# Mutating a minibinder against ribosomal protein bS6

The starting design is an 80-residue minibinder that lays its first helix across the β-sheet of its target, small ribosomal subunit protein bS6.

Target: MTHYELLFVIKPTHTQEEIDAHIANVKASIEKDGGVIAATQNMGMRKLAYEVEKHNRGYYTAYYFTAKPATIIEVERLIRINESILKFMTVKYAKKKEIIAWETAVKRLNNPHSAKEEAVAPKVEVAPEATADSEA

Starting design: GERKIEIKISENLTFEAILKSKKIEATIKEGNFSVTLTLKGEFSEEEQENILLDLAFVAVANRFGADFDEVIEAVKDYLQ

This is the structural model for those sequences.
């Protein structure tokens, strides 16, 4: 299992419902052959840094996931034939420092309030985290 | 040859890139943390500039609380 990030940009001419469907289809393509989504970053409709296919805006989404190399090959194939996706970028995190950075990003995305502070021990009953969760 | 780029975006935020014949390596650094992204391939000069902007966006979006627009504009200004 290799650590990946997939950033993709959907055409701005779609409704939010169509955009959501495309996002879900990309997720399904990752999960189809055993890929595991660790985090999702929805960045919304943004101005592009440069024009793509006569568009200057697009809807940005990123998935952080682990998968076999064969899975990412198939995901990229499906993205390339999807006319609704303006561009994509696949990032492989292979080196130890890279994997730590990937894990940090996933942790931040899944716990946005923790960047503020981890501060106050909330009043919780016996910590189920001590028995079930790996740290996050 | 290779081309090296270094952009200090703010006091503790730096974008660096190395453009090699068959790859582009881009690094964003913030304090003690950094991430390096590598894209393999042969690219025209225009493609290299667009790739640098994409790598900067990806690195900021998933790692740091830096303003996306600030980083993108700093890289665009350097390339122009």

On that helix, binder Leu55, Phe57 and Val58 cover a largely hydrophobic patch around target Leu7, Met43, Tyr60 and Met89, while binder Asp54 pairs with target Tyr50 and Lys87. The second helix meets target Met43, Arg46 and Ala49.

All structures and binding effects here are computed, not measured. Each variant is compared with the parent sequence, the best design up to that point.

## Leu37→Asp

Problem: Binder Leu37, in strand 4, grazes target Val91 and Tyr93. Is Leu37→Asp worth pursuing for binding?

Solution: No, it is predicted to bind worse. No reliable pose emerges; a charge here may disturb the strand's hydrophobic packing.

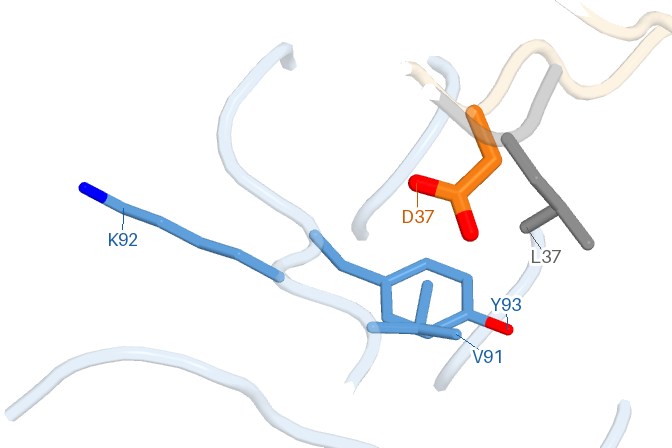
Leu37→Asp overlaid on the parent's pose, with the old side chain gray, the new one orange, and target Val91, Lys92 and Tyr93 blue. Here and below, any dashes link polar atoms that lie close in one sampled model; only those that persist from model to model count as bonds in the text.

## Val35→Glu

Problem: Binder Val35, also in strand 4, has no consistent target contact. Does Val35→Glu leave binding unchanged?

Solution: No, predicted binding goes down. The binder's placement becomes uncertain, and the contacts do not explain why.

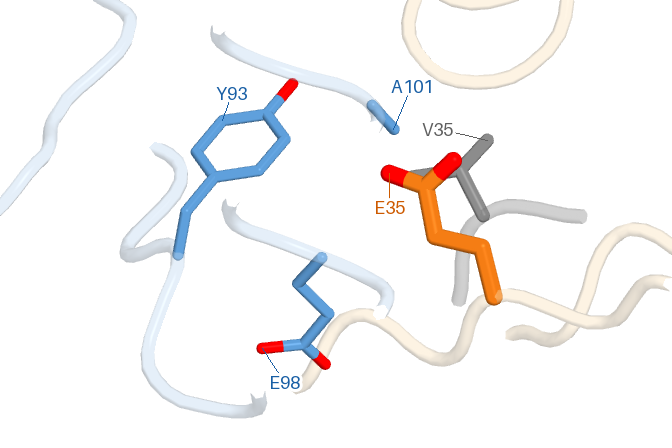
Val35→Glu with target Tyr93, Glu98 and Ala101.

## Asn50→Ile

Problem: Binder Asn50, in helix 1, rests against target Tyr50. Does Asn50→Ile make the binder stick better?

Solution: No, modelled binding worsens, with no dependable pose. A polar side chain may suit this spot beside a target loop better than a branched hydrocarbon.

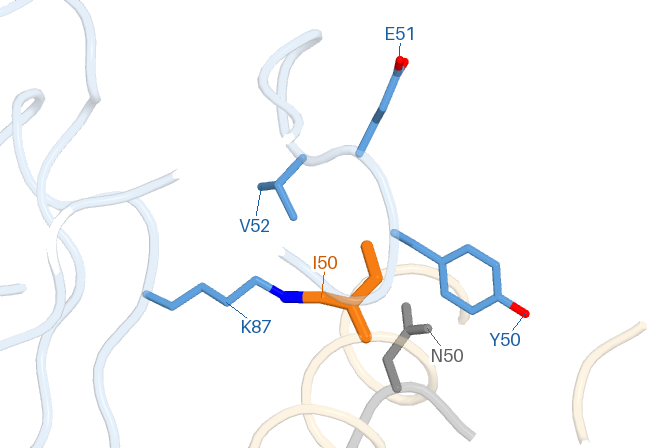
Asn50→Ile with target Tyr50, Glu51, Val52 and Lys87.

## Asp69→Tyr

Problem: Binder Asp69, in helix 2, forms a salt bridge with target Arg46. Can you order Asp69→Tyr without worrying about losing binding?

Solution: No, binding is expected to drop. The new contacts are uncertain, but neutral tyrosine cannot keep the charge pairing, a likely cause.

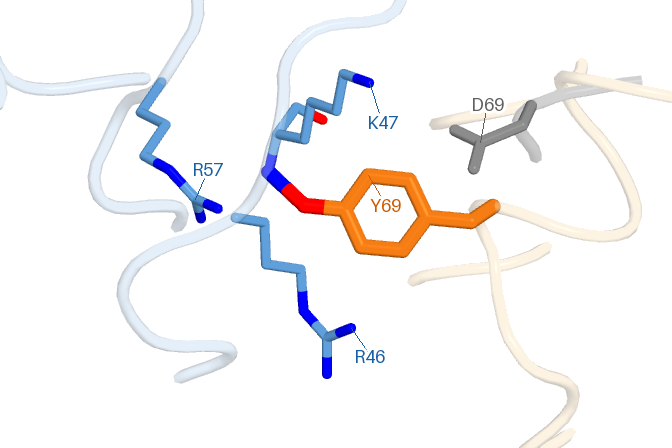
Asp69→Tyr with target Arg46, Lys47 and Arg57.

## Phe68→Arg

Problem: Binder Phe68, in helix 2, lies against target Met43 and Arg46. Is Phe68→Arg worth pursuing?

Solution: Not for binding, which is predicted to stay about the same. Arginine keeps the contact with target Met43, the pose shifts, and binder Asn62 loses its hydrogen bond to target Glu5. The aromatic ring seems dispensable.

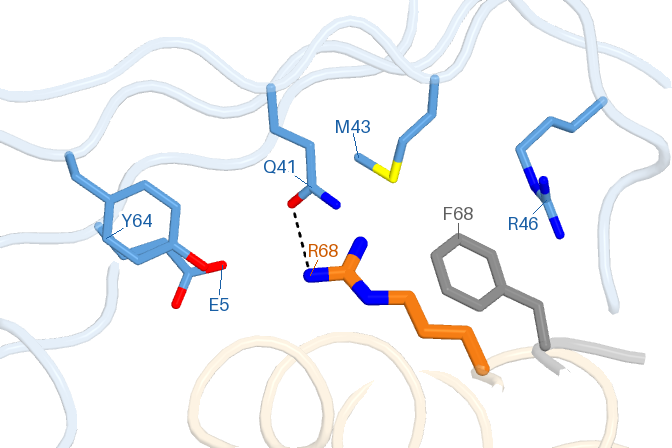
Phe68→Arg with target Glu5, Met43 and Arg46.

## Phe68→Val

Problem: Does Phe68→Val, which shrinks the same binder side chain beside target Met43 and Arg46, leave binding unchanged?

Solution: No, predicted binding rises greatly, and this variant becomes the parent sequence. Valine only brushes target Arg46. The binder shifts, and its Asn62 loses the hydrogen bond to target Glu5 but now meets target Leu109. A side chain smaller than phenylalanine or arginine may let the binder settle more favorably.

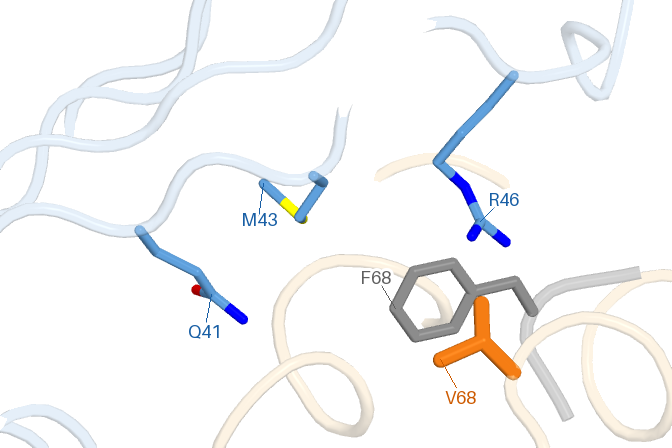
Phe68→Val with target Gln41, Met43 and Arg46.

## Arg63→Trp

Problem: Binder loop residue Arg63 forms a salt bridge with target Glu5, a hydrogen bond to target Tyr93 and a backbone hydrogen bond to target Arg108. Does Arg63→Trp strengthen binding?

Solution: No, computed binding is far worse, and no clear pose remains. Bulky, uncharged tryptophan probably cannot sustain this polar network.

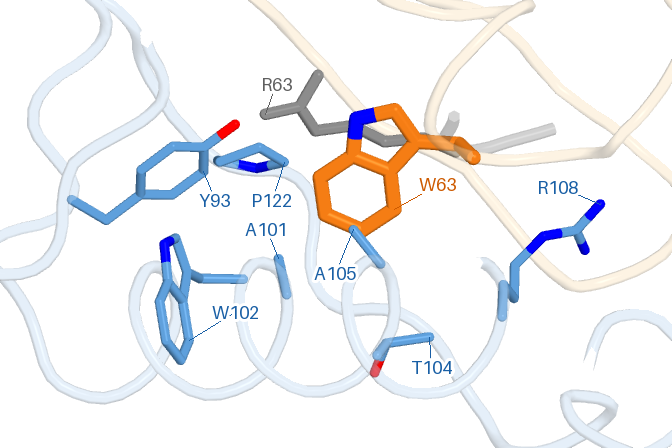
Arg63→Trp with target Tyr93, Ala105 and Arg108.

## Ala61→Tyr

Problem: Binder Ala61, in helix 1, hydrogen-bonds through its backbone to target Gln41. Can you order Ala61→Tyr without risking binding?

Solution: Yes, binding is predicted to improve, and the mutation joins Val68 in the parent sequence. Tyrosine hydrogen-bonds to target Glu5 and Tyr64 and nestles against target Glu5, Gln41, Met43 and Ala62. Its ring likely fills space that alanine leaves empty while bringing a hydroxyl to polar partners.

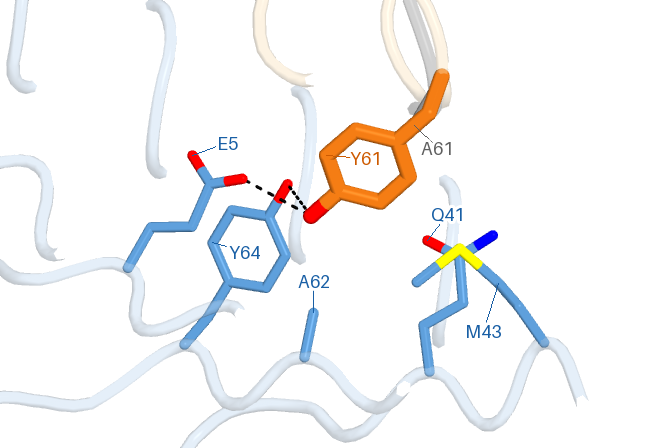
Ala61→Tyr with target Glu5, Gln41, Met43, Ala62 and Tyr64.

## Asn62→Met

Problem: Binder loop residue Asn62 hydrogen-bonds to target Tyr64, makes a backbone hydrogen bond to target Arg108 and touches target Leu109. Does Asn62→Met leave binding unchanged?

Solution: No, predicted binding falls sharply. The binder cannot be placed reliably, plausibly because methionine lacks asparagine's hydrogen-bonding amide.

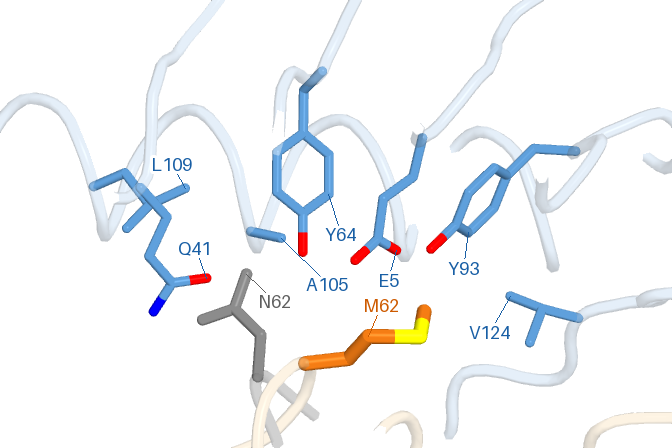
Asn62→Met with target Glu5, Tyr64 and Leu109.

## Phe57→Leu

Problem: Binder Phe57, in helix 1, sits among target Leu7, Met43, Arg46 and Tyr60. Does Phe57→Leu make the binder stick better?

Solution: No, modelled binding is much worse. Of those partners, leucine keeps only Tyr60. The pose moves, binder Tyr61 loses its packing against target Glu5 and its hydrogen bond to target Tyr64, and binder Phe33 leaves target Ala121. Leucine appears too small to span the patch.

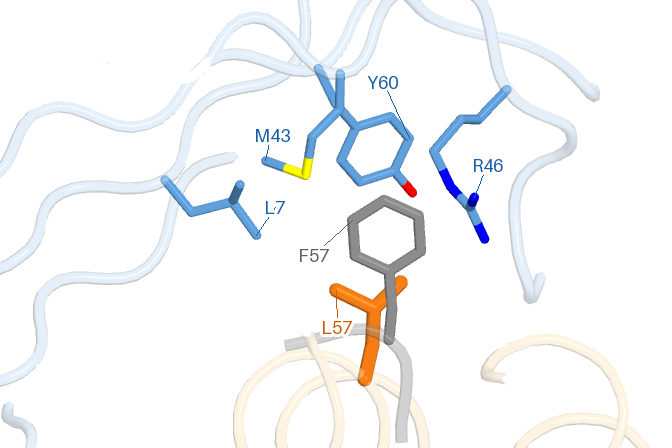
Phe57→Leu with target Leu7, Met43, Arg46 and Tyr60.

## Arg63→Ile

Problem: Binder Arg63 still reaches from its loop to pair with target Glu5 and hydrogen-bond to target Tyr93. Can you order Arg63→Ile without losing binding?

Solution: No, a large drop is predicted, with no trustworthy pose. Like tryptophan, isoleucine removes the positive charge, suggesting that the lost polar interactions matter more than bulk.

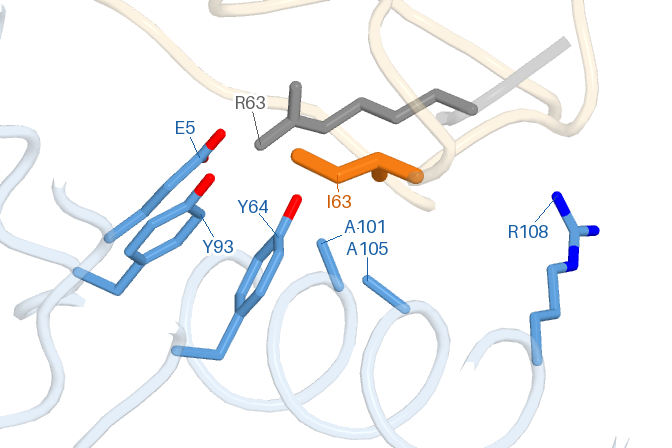
Arg63→Ile with target Glu5, Tyr93 and Arg108.

## Ile72→Glu

Problem: Binder Ile72, in helix 2, leans on target Ala49. Is Ile72→Glu worth pursuing?

Solution: No, it is predicted to bind far worse, and its placement is unresolved. Glutamate probably puts a charge where nonpolar packing is needed, against the target or within the binder.

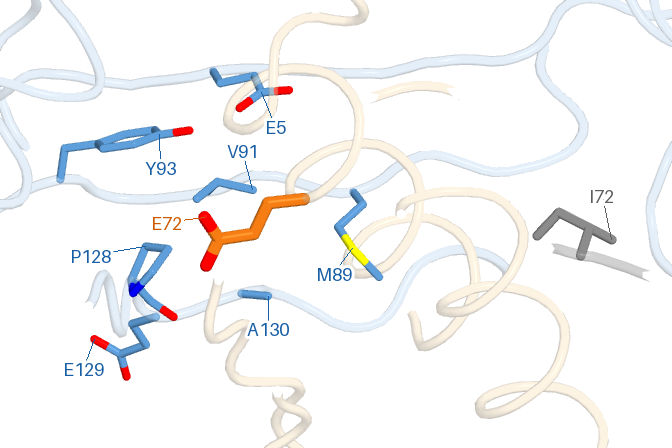
Ile72→Glu overlaid on the parent's pose, with target Met89, Val91 and Tyr93.

## Tyr61→Pro

Problem: Binder Tyr61 hydrogen-bonds to target Glu5 and Tyr64, with its ring beside target Gln41, Met43 and Ala62. Does Tyr61→Pro leave binding unchanged?

Solution: No, computed binding drops steeply. Proline only skims target Gln41. Binder Asn62 gains contacts with target Gln41 and Ala105, but binder Phe33 and Ile72 part from target Ala121 and Ala49, respectively. Losing the ring and hydroxyl likely hurts, and proline may also distort helix 1.

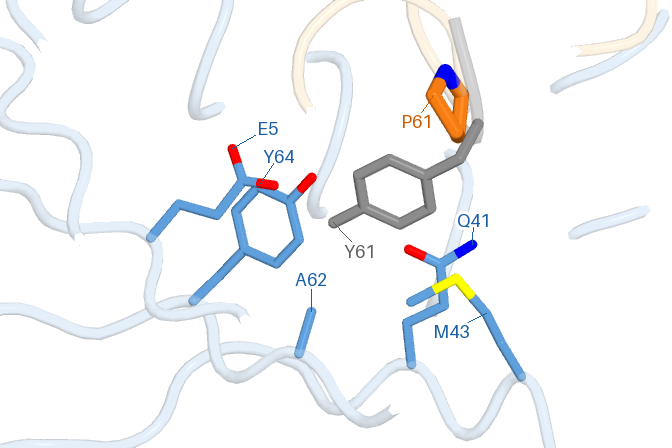
Tyr61→Pro with target Glu5, Gln41, Met43 and Tyr64.

## Leu39→Arg

Problem: Binder Leu39, in strand 4, makes no lasting contact with the target. Does Leu39→Arg improve binding?

Solution: No, predicted binding stays roughly where it was, so leucine remains. Arginine lightly touches target Ala130 and Thr131, while binder Phe33 loses target Ala121. These peripheral changes seem to matter little.

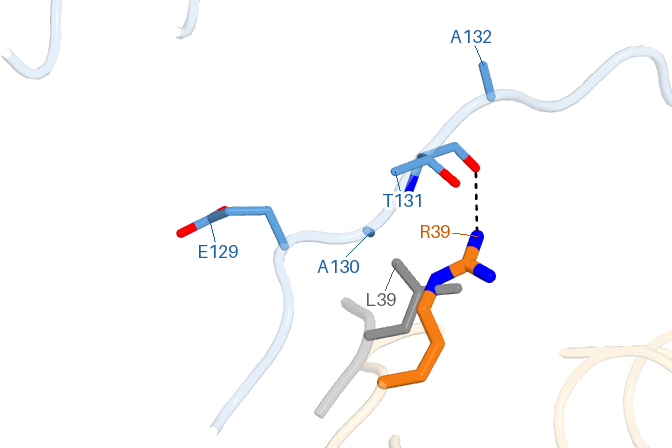
Leu39→Arg with target Glu129, Ala130 and Thr131.

## Tyr61→Phe

Problem: Binder Tyr61 offers its ring to target Gln41, Met43 and Ala62 and hydrogen bonds to target Glu5 and Tyr64. Can you order Tyr61→Phe without sacrificing binding?

Solution: No, binding is expected to drop. In a shifted pose, phenylalanine keeps target Gln41 and Met43 but loses the hydrogen bonds, and binder Phe33 loses target Ala121. The penalty is smaller than proline's, suggesting that ring and hydroxyl both contribute.

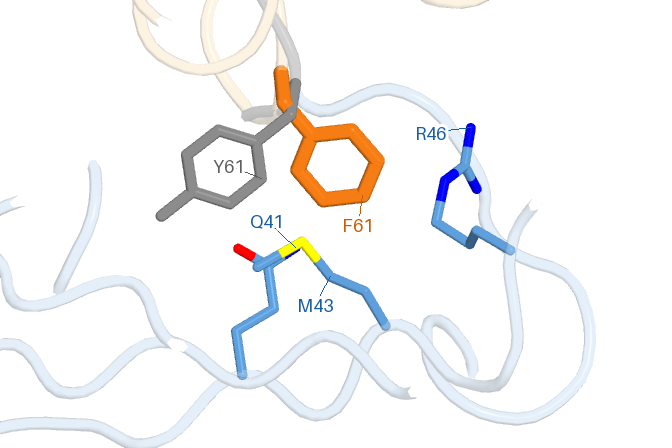
Tyr61→Phe with the parent overlaid on the new pose, showing target Gln41, Met43 and Arg46.

## Gly65→Asp

Problem: Binder loop residue Gly65 has no regular partner on the target. Is Gly65→Asp worth pursuing?

Solution: Yes, it is predicted to bind better and becomes the parent sequence. Aspartate just reaches target Lys116, while binder Asn62 loses contact with target Leu109. Charge attraction may help, though so faint a contact does not fully explain the gain.

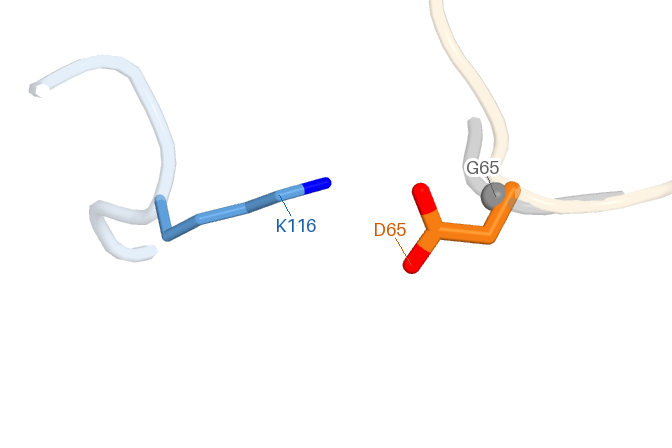
Gly65→Asp with target Lys116.

## Val58→Asn

Problem: Binder Val58, in helix 1, presses against target Met89. Does Val58→Asn leave binding unchanged?

Solution: Yes, modelled binding is about the same, so valine stays. Asparagine also rests on target Met89, suggesting that similar size is enough here despite the added polarity.

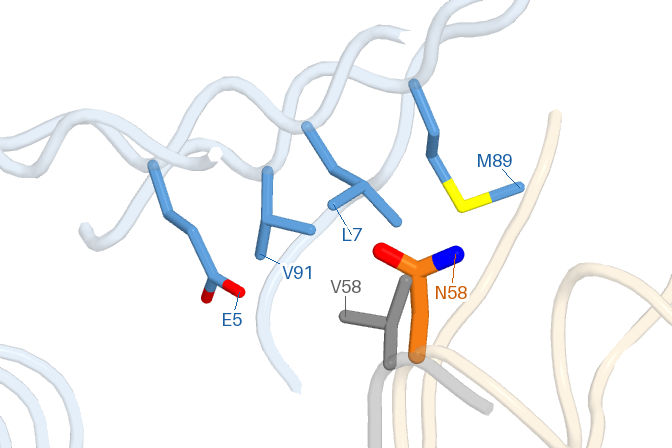
Val58→Asn with target Leu7, Met89 and Val91.

## What bS6 wants from a binder

The best design carries Phe68→Val + Ala61→Tyr + Gly65→Asp. It is predicted to bind far better than the starting design, with a confidently modelled interface.

Final design: GERKIEIKISENLTFEAILKSKKIEATIKEGNFSVTLTLKGEFSEEEQENILLDLAFVAVYNRFDADVDEVIEAVKDYLQ

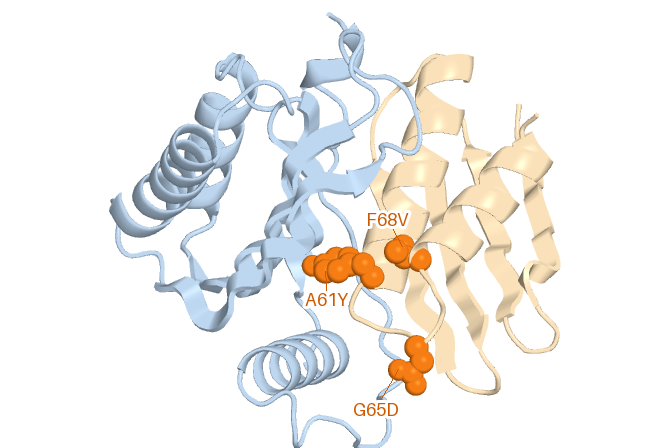
The final complex, with the target pale blue, the binder pale orange and the mutated side chains as orange spheres.

The predictions favor a helix that presents aromatic rings to the target's sheet: binder Phe57 against target Leu7, Met43, Arg46 and Tyr60, and binder Tyr61 with its hydroxyl reaching target Glu5 and Tyr64. In the following loop, they favor an amide at binder position 62 for target Tyr64, arginine at 63 for target Glu5 and Tyr93, and aspartate over glycine at 65.

On the binder's second helix, they favor compact valine at 68, an acid at 69 facing target Arg46, and a hydrophobic residue at 72 against target Ala49. Binder strand 4 also pairs with the backbone of target Val124 and Val126.

Binder positions 39 and 58 tolerate the polar replacements tried. The predictions argue against acids at binder positions 35, 37 and 72, isoleucine at 50, shrinking the aromatic anchors, and removing the polar groups at 61, 62, 63 and 69.